Q: How can a nanobody grip a helical surface where acidic side chains sit right beside small and greasy ones? That is the problem posed by this site on an Hpt domain-containing protein from Acidobacterium.
Target sequence: MALDDEKLATIQIKLDAIWKASKPALLERLATLESSCGEWLDHPENEDARQTAHDAAHKLAGVLGTFGLARGSQIASEIERIVSTPGHEPLPQMPHLLAELREMIVVKQ
Starting nanobody, numbered sequentially rather than by an antibody scheme: DVQLQASGGGSVQAGGSLRLSCVASQNVSKLFRMGWYRQVPGSQRERVALIMFAKIKYAGSVEGRFTISRDNAKNSIYLQMNNLKPEDSAVYYCRAWDSGQYWGQGTQVTVSS

Co-folded model of the target and the binder:
Amino acid sequence: MALDDEKLATIQIKLDAIWKASKPALLERLATLESSCGEWLDHPENEDARQTAHDAAHKLAGVLGTFGLARGSQIASEIERIVSTPGHEPLPQMPHLLAELREMIVVKQ
Amino acid sequence: DVQLQASGGGSVQAGGSLRLSCVASQNVSKLFRMGWYRQVPGSQRERVALIMFAKIKYAGSVEGRFTISRDNAKNSIYLQMNNLKPEDSAVYYCRAWDSGQYWGQGTQVTVSS
Repeated sequence: MALDDEKLATIQIKLDAIWKASKPALLERLATLESSCGEWLDHPENEDARQTAHDAAHKLAGVLGTFGLARGSQIASEIERIVSTPGHEPLPQMPHLLAELREMIVVKQ
Repeated sequence: DVQLQASGGGSVQAGGSLRLSCVASQNVSKLFRMGWYRQVPGSQRERVALIMFAKIKYAGSVEGRFTISRDNAKNSIYLQMNNLKPEDSAVYYCRAWDSGQYWGQGTQVTVSS
């Protein structure tokens, strides 16, 4: 269904407001992901760290696409996939993926 | 690869202060996790402090006395060590996580009573 320009502007204002309200919680989830991934990298046998990383990555992957951060959602899904596999060797690019993810969330207006 | 150069060790009397520095070959603003570890001869290295993008963690034995910080302009992290005790004497190492795990050369801290 086509929307006129006034309706589109109203929807965008609402989405911007939802993003601004959501961003602090998303940054907290990202901090949890960073901390839990770090602990899992040091201690791959730490099931609590792995499960915490999995949950945080899963929730970020589901939400970031809604706010137009498609690459961020892809990064979160890749991290989720890696921490879901017991015995998986740590992904060498995981530190770089975490850094990219933070930059995308932080810089989004 | 990340190359790390730690410095700032030395001898100090109990109650004194030292500041350790670790210069990285890469932009520290892009390193999601760095830290300081220490080792007494005959023991395993123990974690002293970690700095991540949003979180800092300390070993219980140093909390309130040591402060880890990051200076992006100087590509460095620091460990400010206050109220030093003889049991803080050790070789201190900085560490970074990137495409692998990287360690600096150690710097000796000696605290005398």

A: Structures and binding outcomes here are all computed from models of the complex, not measured. At the start, the binder's F32 and F53 lie against the target's helices, while its R33, R47, K57 and R95 form salt bridges with the acidic patch of target E39 and D42.

Q: Is the S99V mutant, in the binder's CDR3, worse at binding than the starting design?

A: Yes, it is predicted to be far worse. S99 only grazes target P92, and with valine the model finds no reliable pose. So faint a contact does not explain the loss.

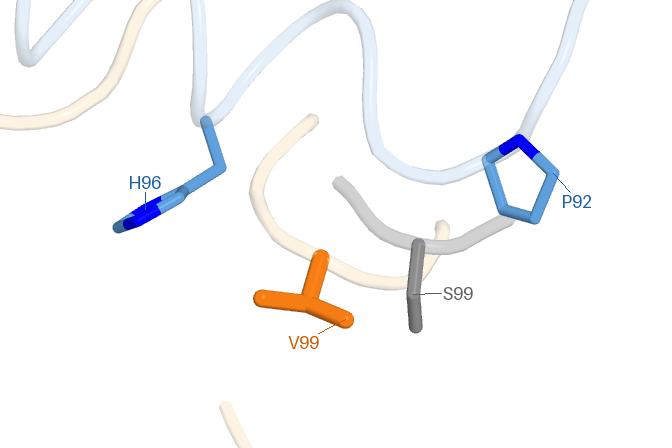
S99V near target P92 and H96, with the old side chain gray, the new one orange and target residues blue. Dashes in these pictures mark polar contacts in a single prediction; the discussion ignores those that don't recur across predictions.

Q: Should F32L+F53L go into the affinity-maturation round?

A: No, it seems to undermine predicted binding severely. F32 in CDR1 rests on target G38, L41, P95 and L98, and F53 in CDR2 on E34, A99 and R102. The mutant has no convincing placement. Leucines may cover too little surface, though this pair cannot show which mutation matters.

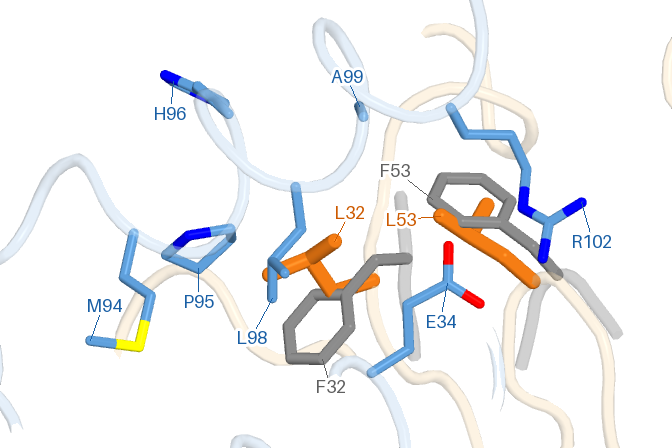
F32L+F53L laid onto the earlier pose, with target E34, P95, L98, A99 and R102 among the residues drawn.

Q: Explain briefly how R33M, in CDR1, changes binding.

A: It boosts predicted binding, and this mutant becomes the best design so far. Arginine forms salt bridges with target E39 and D42 and a hydrogen bond to the G38 backbone. Methionine gives these up, keeps touching G38 and reaches L41. Framework Y37 gains a hydrogen bond to D42 as binder W97 loses its own. A flexible nonpolar chain probably suits this spot, with other binder residues still serving the acids.

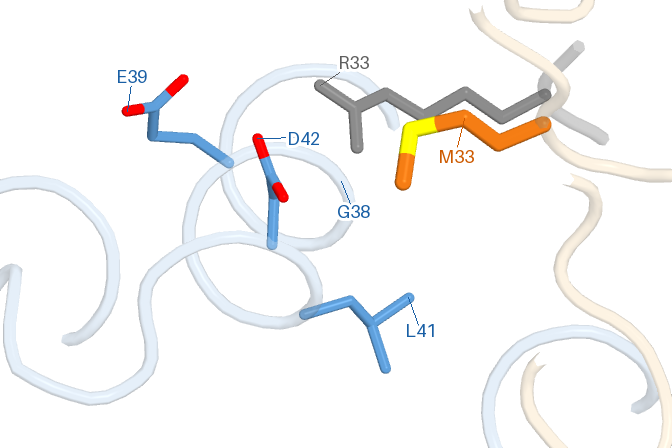
R33M beside target G38, E39, L41 and D42.

Q: With M33 carried forward, does adding K57S in CDR2 make a worse binder?

A: Yes, much worse in the prediction. K57 hydrogen-bonds to target S35 and pairs with E39, and the serine mutant cannot be placed with confidence. Serine presumably lacks both the reach and the charge for that job.

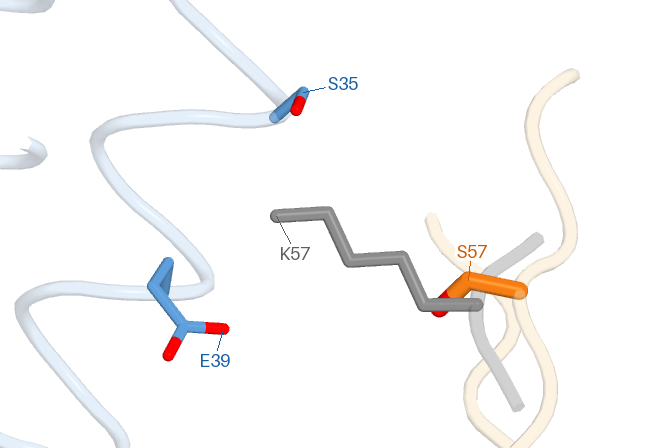
K57S beside target S35 and E39.

Q: Does M33L+A54L belong in the maturation round?

A: No, modelled binding falls sharply and no dependable pose emerges. M33 sits against target G38 and L41, while A54 in CDR2 skims A31, E34 and R102. Branching at 33 or bulk at 54 could be responsible.

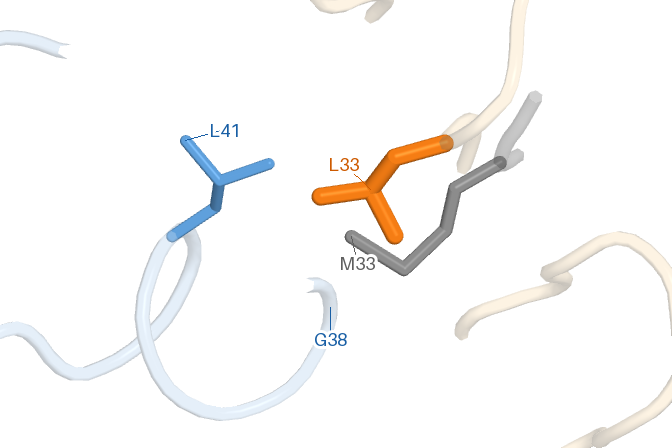
M33L beside target G38 and L41.

Q: What does K55L+S99T do to binding?

A: It greatly erodes predicted binding. K55 in CDR2 lies against target A31 and S35, but leucine keeps only S35, and binder F53 loses touch with E34. Threonine brushes P92 and H96 just as serine does. The visible losses are in CDR2, but neither mutation can be blamed alone.

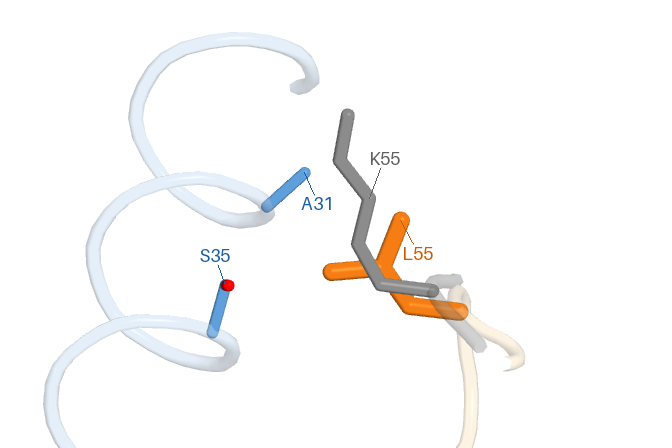
K55L beside target A31 and S35.

Q: Is the A54V+S99N mutant a worse binder than the best design so far?

A: No, it is predicted to be better, and both mutations are carried forward with M33. V54 skims target A31, E34 and R102 as alanine does, and N99 adds Q93 to its light contacts with P92 and H96. Nearby, binder W97 settles against target P95, and binder G100 gains a backbone-to-backbone hydrogen bond with P92. CDR3 may be seated better, though the credit cannot be divided between the mutations.

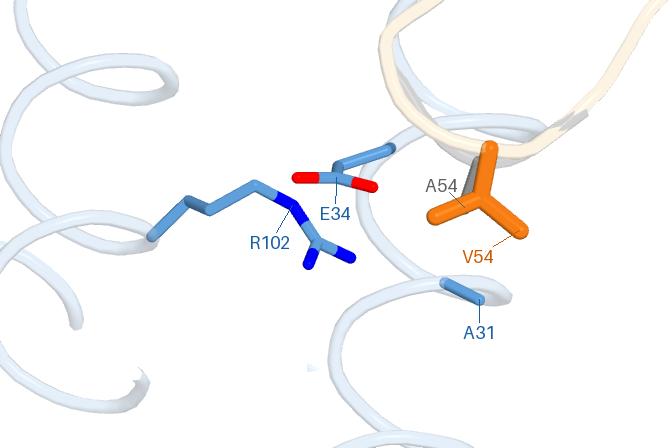
A54V near target A31, E34 and R102.

Q: Should F32Y+F53Y be taken into maturation?

A: No, it is expected to weaken binding badly, and the model settles on no clear pose. F32 now touches target E34 as well as G38, L41, P95 and L98, while F53 covers E34, A99 and R102. Tyrosine adds a hydroxyl to each ring, which may be costly to fit and bury at either position.

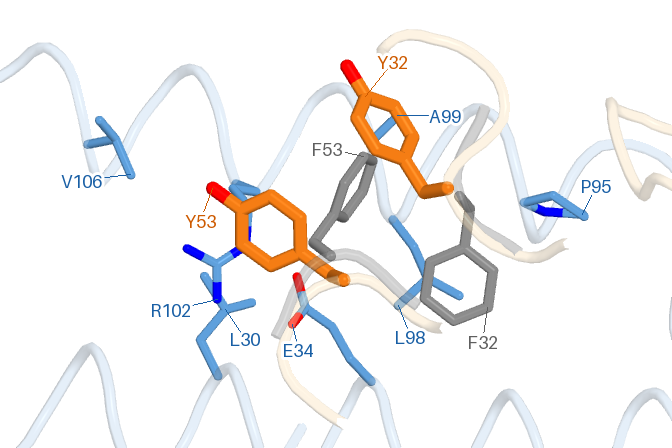
F32Y+F53Y laid onto the earlier pose, with target E34, P95, L98, A99 and R102 among the residues drawn.

Q: How does F32L alone change binding?

A: It erodes predicted binding heavily. Leucine leaves the phenylalanine's whole patch and touches target A99 instead. Binder F53 shifts from A99 and R102 to P95 and L98, M52 reaches G38, and K55 loses S35. The interface appears to slide, suggesting that the ring at 32 holds it in register.

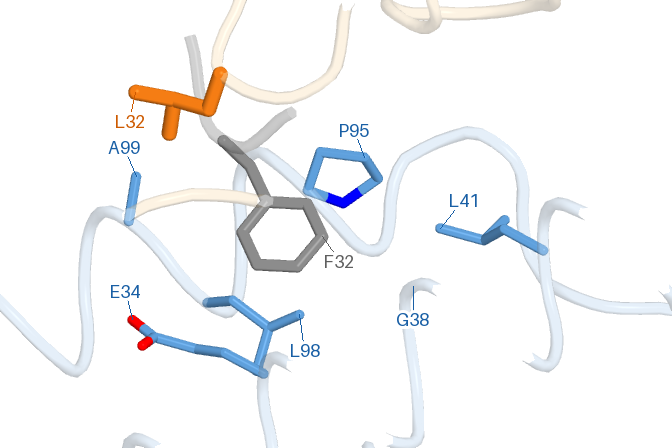
F32L among target E34, G38, L41, P95, L98 and A99.

Q: Is L50R, in CDR2, worse for binding than the best design so far?

A: Yes, far worse by prediction, with no trustworthy pose. L50 has only glancing contact with target D42. Arginine would complement that acid, but it might crowd a region already served by binder R47, K57 and R95.

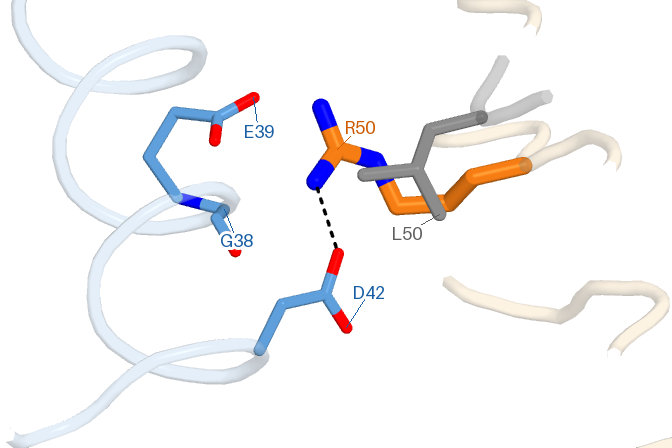
L50R near target G38, E39 and D42.

Q: Should K55L+G100Y enter the maturation round?

A: No, it seems very damaging to predicted binding, and the complex has no well-defined arrangement. K55 leans on target S35, and G100 in CDR3 makes the backbone bond to P92. Both mutants containing K55L fare badly, but each carries another mutation, so its own effect is unknown.

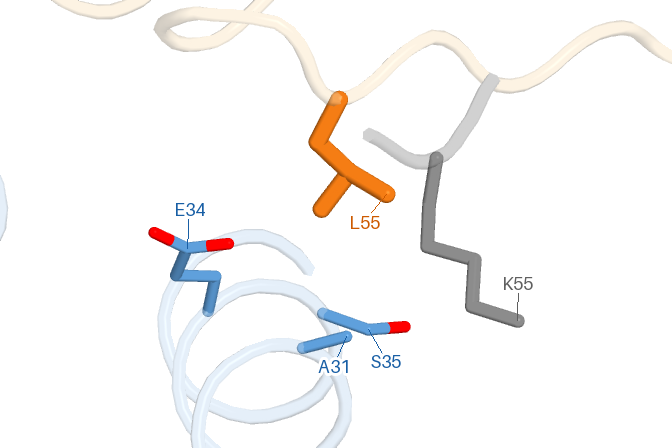
K55L near target A31, E34 and S35.

Q: What does G100I do to binding?

A: It weakens predicted binding. The backbone bond to target P92 disappears, and isoleucine finds no lasting contact. Binder W97 also leaves P95, and K57 loses a hydrogen bond to the S35 backbone. Glycine probably permits a close approach or backbone shape that larger residues hinder.

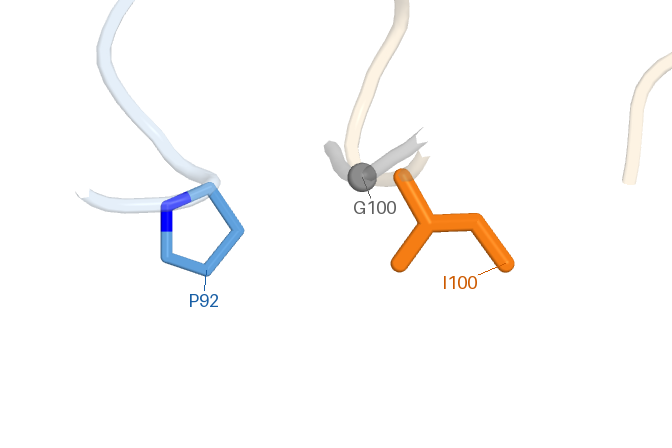
G100I near target P92.

Q: Does the F53N mutant bind worse than the best design so far?

A: Yes, the prediction is much worse. Asparagine makes no stable contact where the ring covers target E34, A99 and R102. Binder V54 moves onto A31 and E34, but M33 loses L41, and M52 and K55 both lose S35. A small polar group apparently cannot replace a broad nonpolar face against alanine and the carbon stems of charged residues.

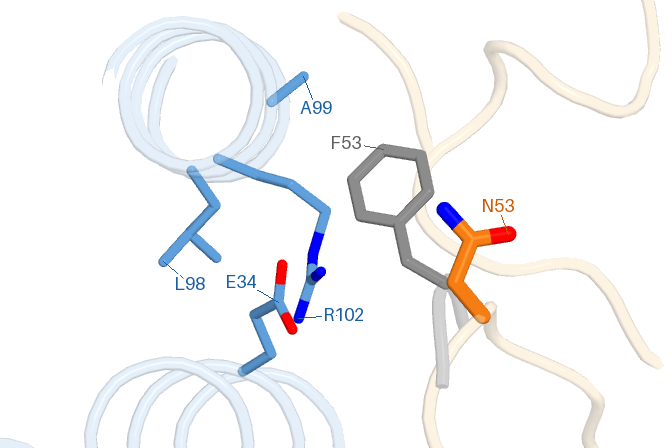
F53N among target E34, L98, A99 and R102.

Q: Would you put L50N+D98Q into maturation?

A: No, computed binding drops steeply. N50 gains a hydrogen bond to target D42, which leucine merely grazes. In CDR3, however, D98 packs and hydrogen-bonds with target H96, whereas glutamine only brushes P92, P95 and H96. Binder K55 loses S35, and the bonds from K57 and G100 to the target backbone vanish. The new bond evidently does not compensate, whichever mutation causes the losses.

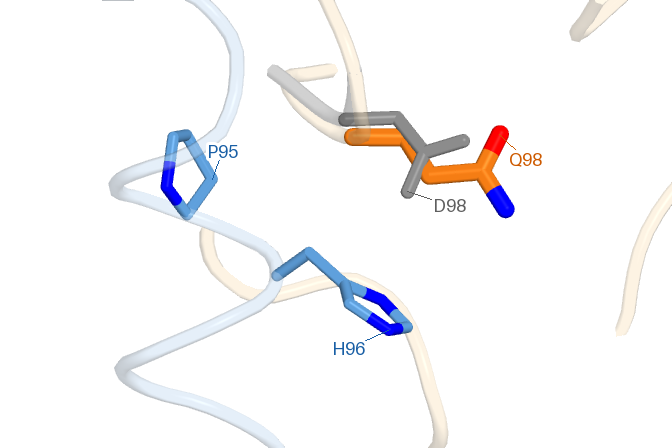
D98Q near target P95 and H96.

Q: How does R95K, in CDR3, affect binding?

A: It leaves predicted binding about as is, so the best design so far keeps R95. Arginine forms a salt bridge with target D42, while lysine makes no persistent contact. That bridge seems dispensable, perhaps because binder Y37 and R47 also engage D42.

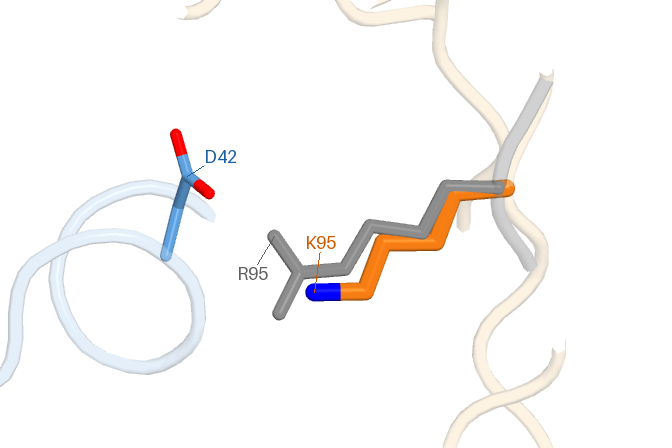
R95K near target D42.

Q: Is F32Y on its own worse for binding than the best design so far?

A: Yes, it is modelled as far worse. Tyrosine abandons target E34, G38, L41, P95 and L98 for H96 and A99. Binder F53 moves from A99 and R102 to P95, and M52 from S35 to G38 and E39. The shift resembles that of F32L, so this site seems to need phenylalanine's particular shape, with no hydroxyl.

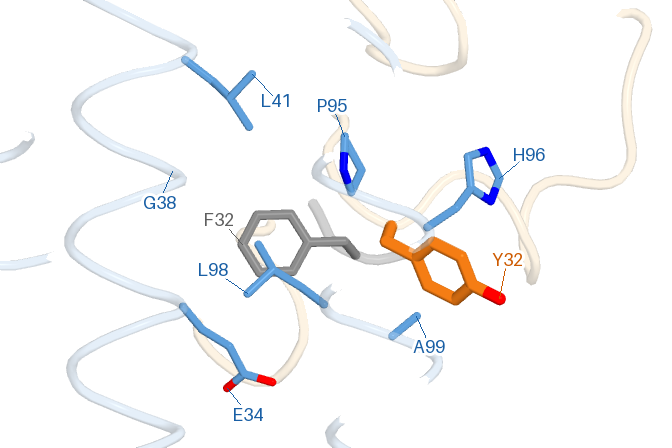
F32Y among target E34, G38, L41, P95, H96, L98 and A99.

Q: Should L50A+F53V go into the maturation round?

A: No, it appears to undermine predicted binding. A50 loses leucine's faint touch on target D42, and V53 keeps E34 and R102 but misses A99. Binder F32 gains target C37, M52 gains G38 and V54 gains A31, yet M33 loses L41, and K57 and G100 lose their bonds to the target backbone. The decline is milder than with F53N, possibly because valine preserves some packing, though L50A clouds the comparison.

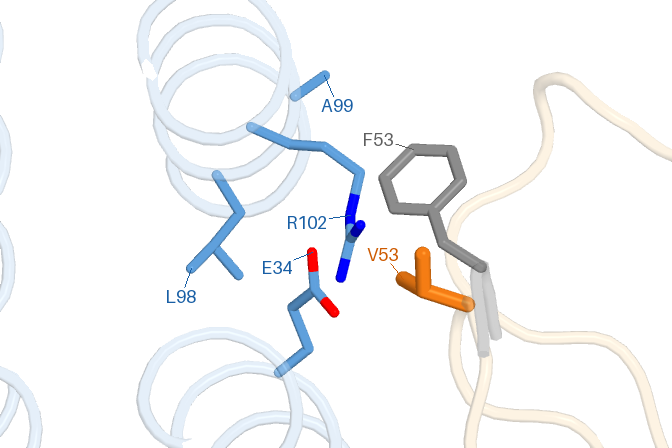
F53V among target E34, L98, A99 and R102.

Q: Which design comes out best overall?

A: R33M+A54V+S99N, which has a confidently modelled interface and is predicted to bind far better than the start.
Final sequence: DVQLQASGGGSVQAGGSLRLSCVASQNVSKLFMMGWYRQVPGSQRERVALIMFVKIKYAGSVEGRFTISRDNAKNSIYLQMNNLKPEDSAVYYCRAWDNGQYWGQGTQVTVSS

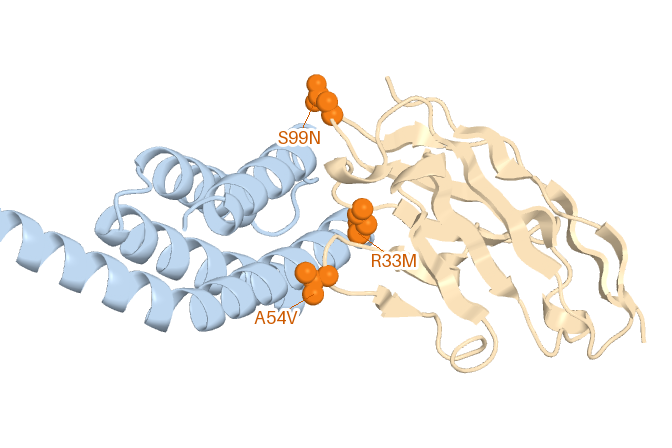
The whole final complex, with the target pale blue, the binder pale orange and side chains that differ from the start as orange spheres.

Q: What does this target want from a binder?

A: The predictions favor a nonpolar core: phenylalanine at binder position 32 against target G38, L41, P95 and L98, another at 53 across E34, A99 and R102, and methionine rather than arginine at 33, beside G38 and L41.

Around that core, they favor lysine at binder 57 for target S35 and E39, with binder Y37 and R47 meeting the acidic patch, while position 95 accepts arginine or lysine. In CDR3, the best model has W97 against target L41, D42 and P95, D98 bonded to H96, and glycine at 100 bonded to P92. Binder V54 and N99 are supported as a pair.

They argue against leucine or tyrosine at binder 32, asparagine at 53, serine at 57 and bulk at 100. Even lightly touching positions need care, since arginine at 50 and valine at 99 each bring a large predicted loss.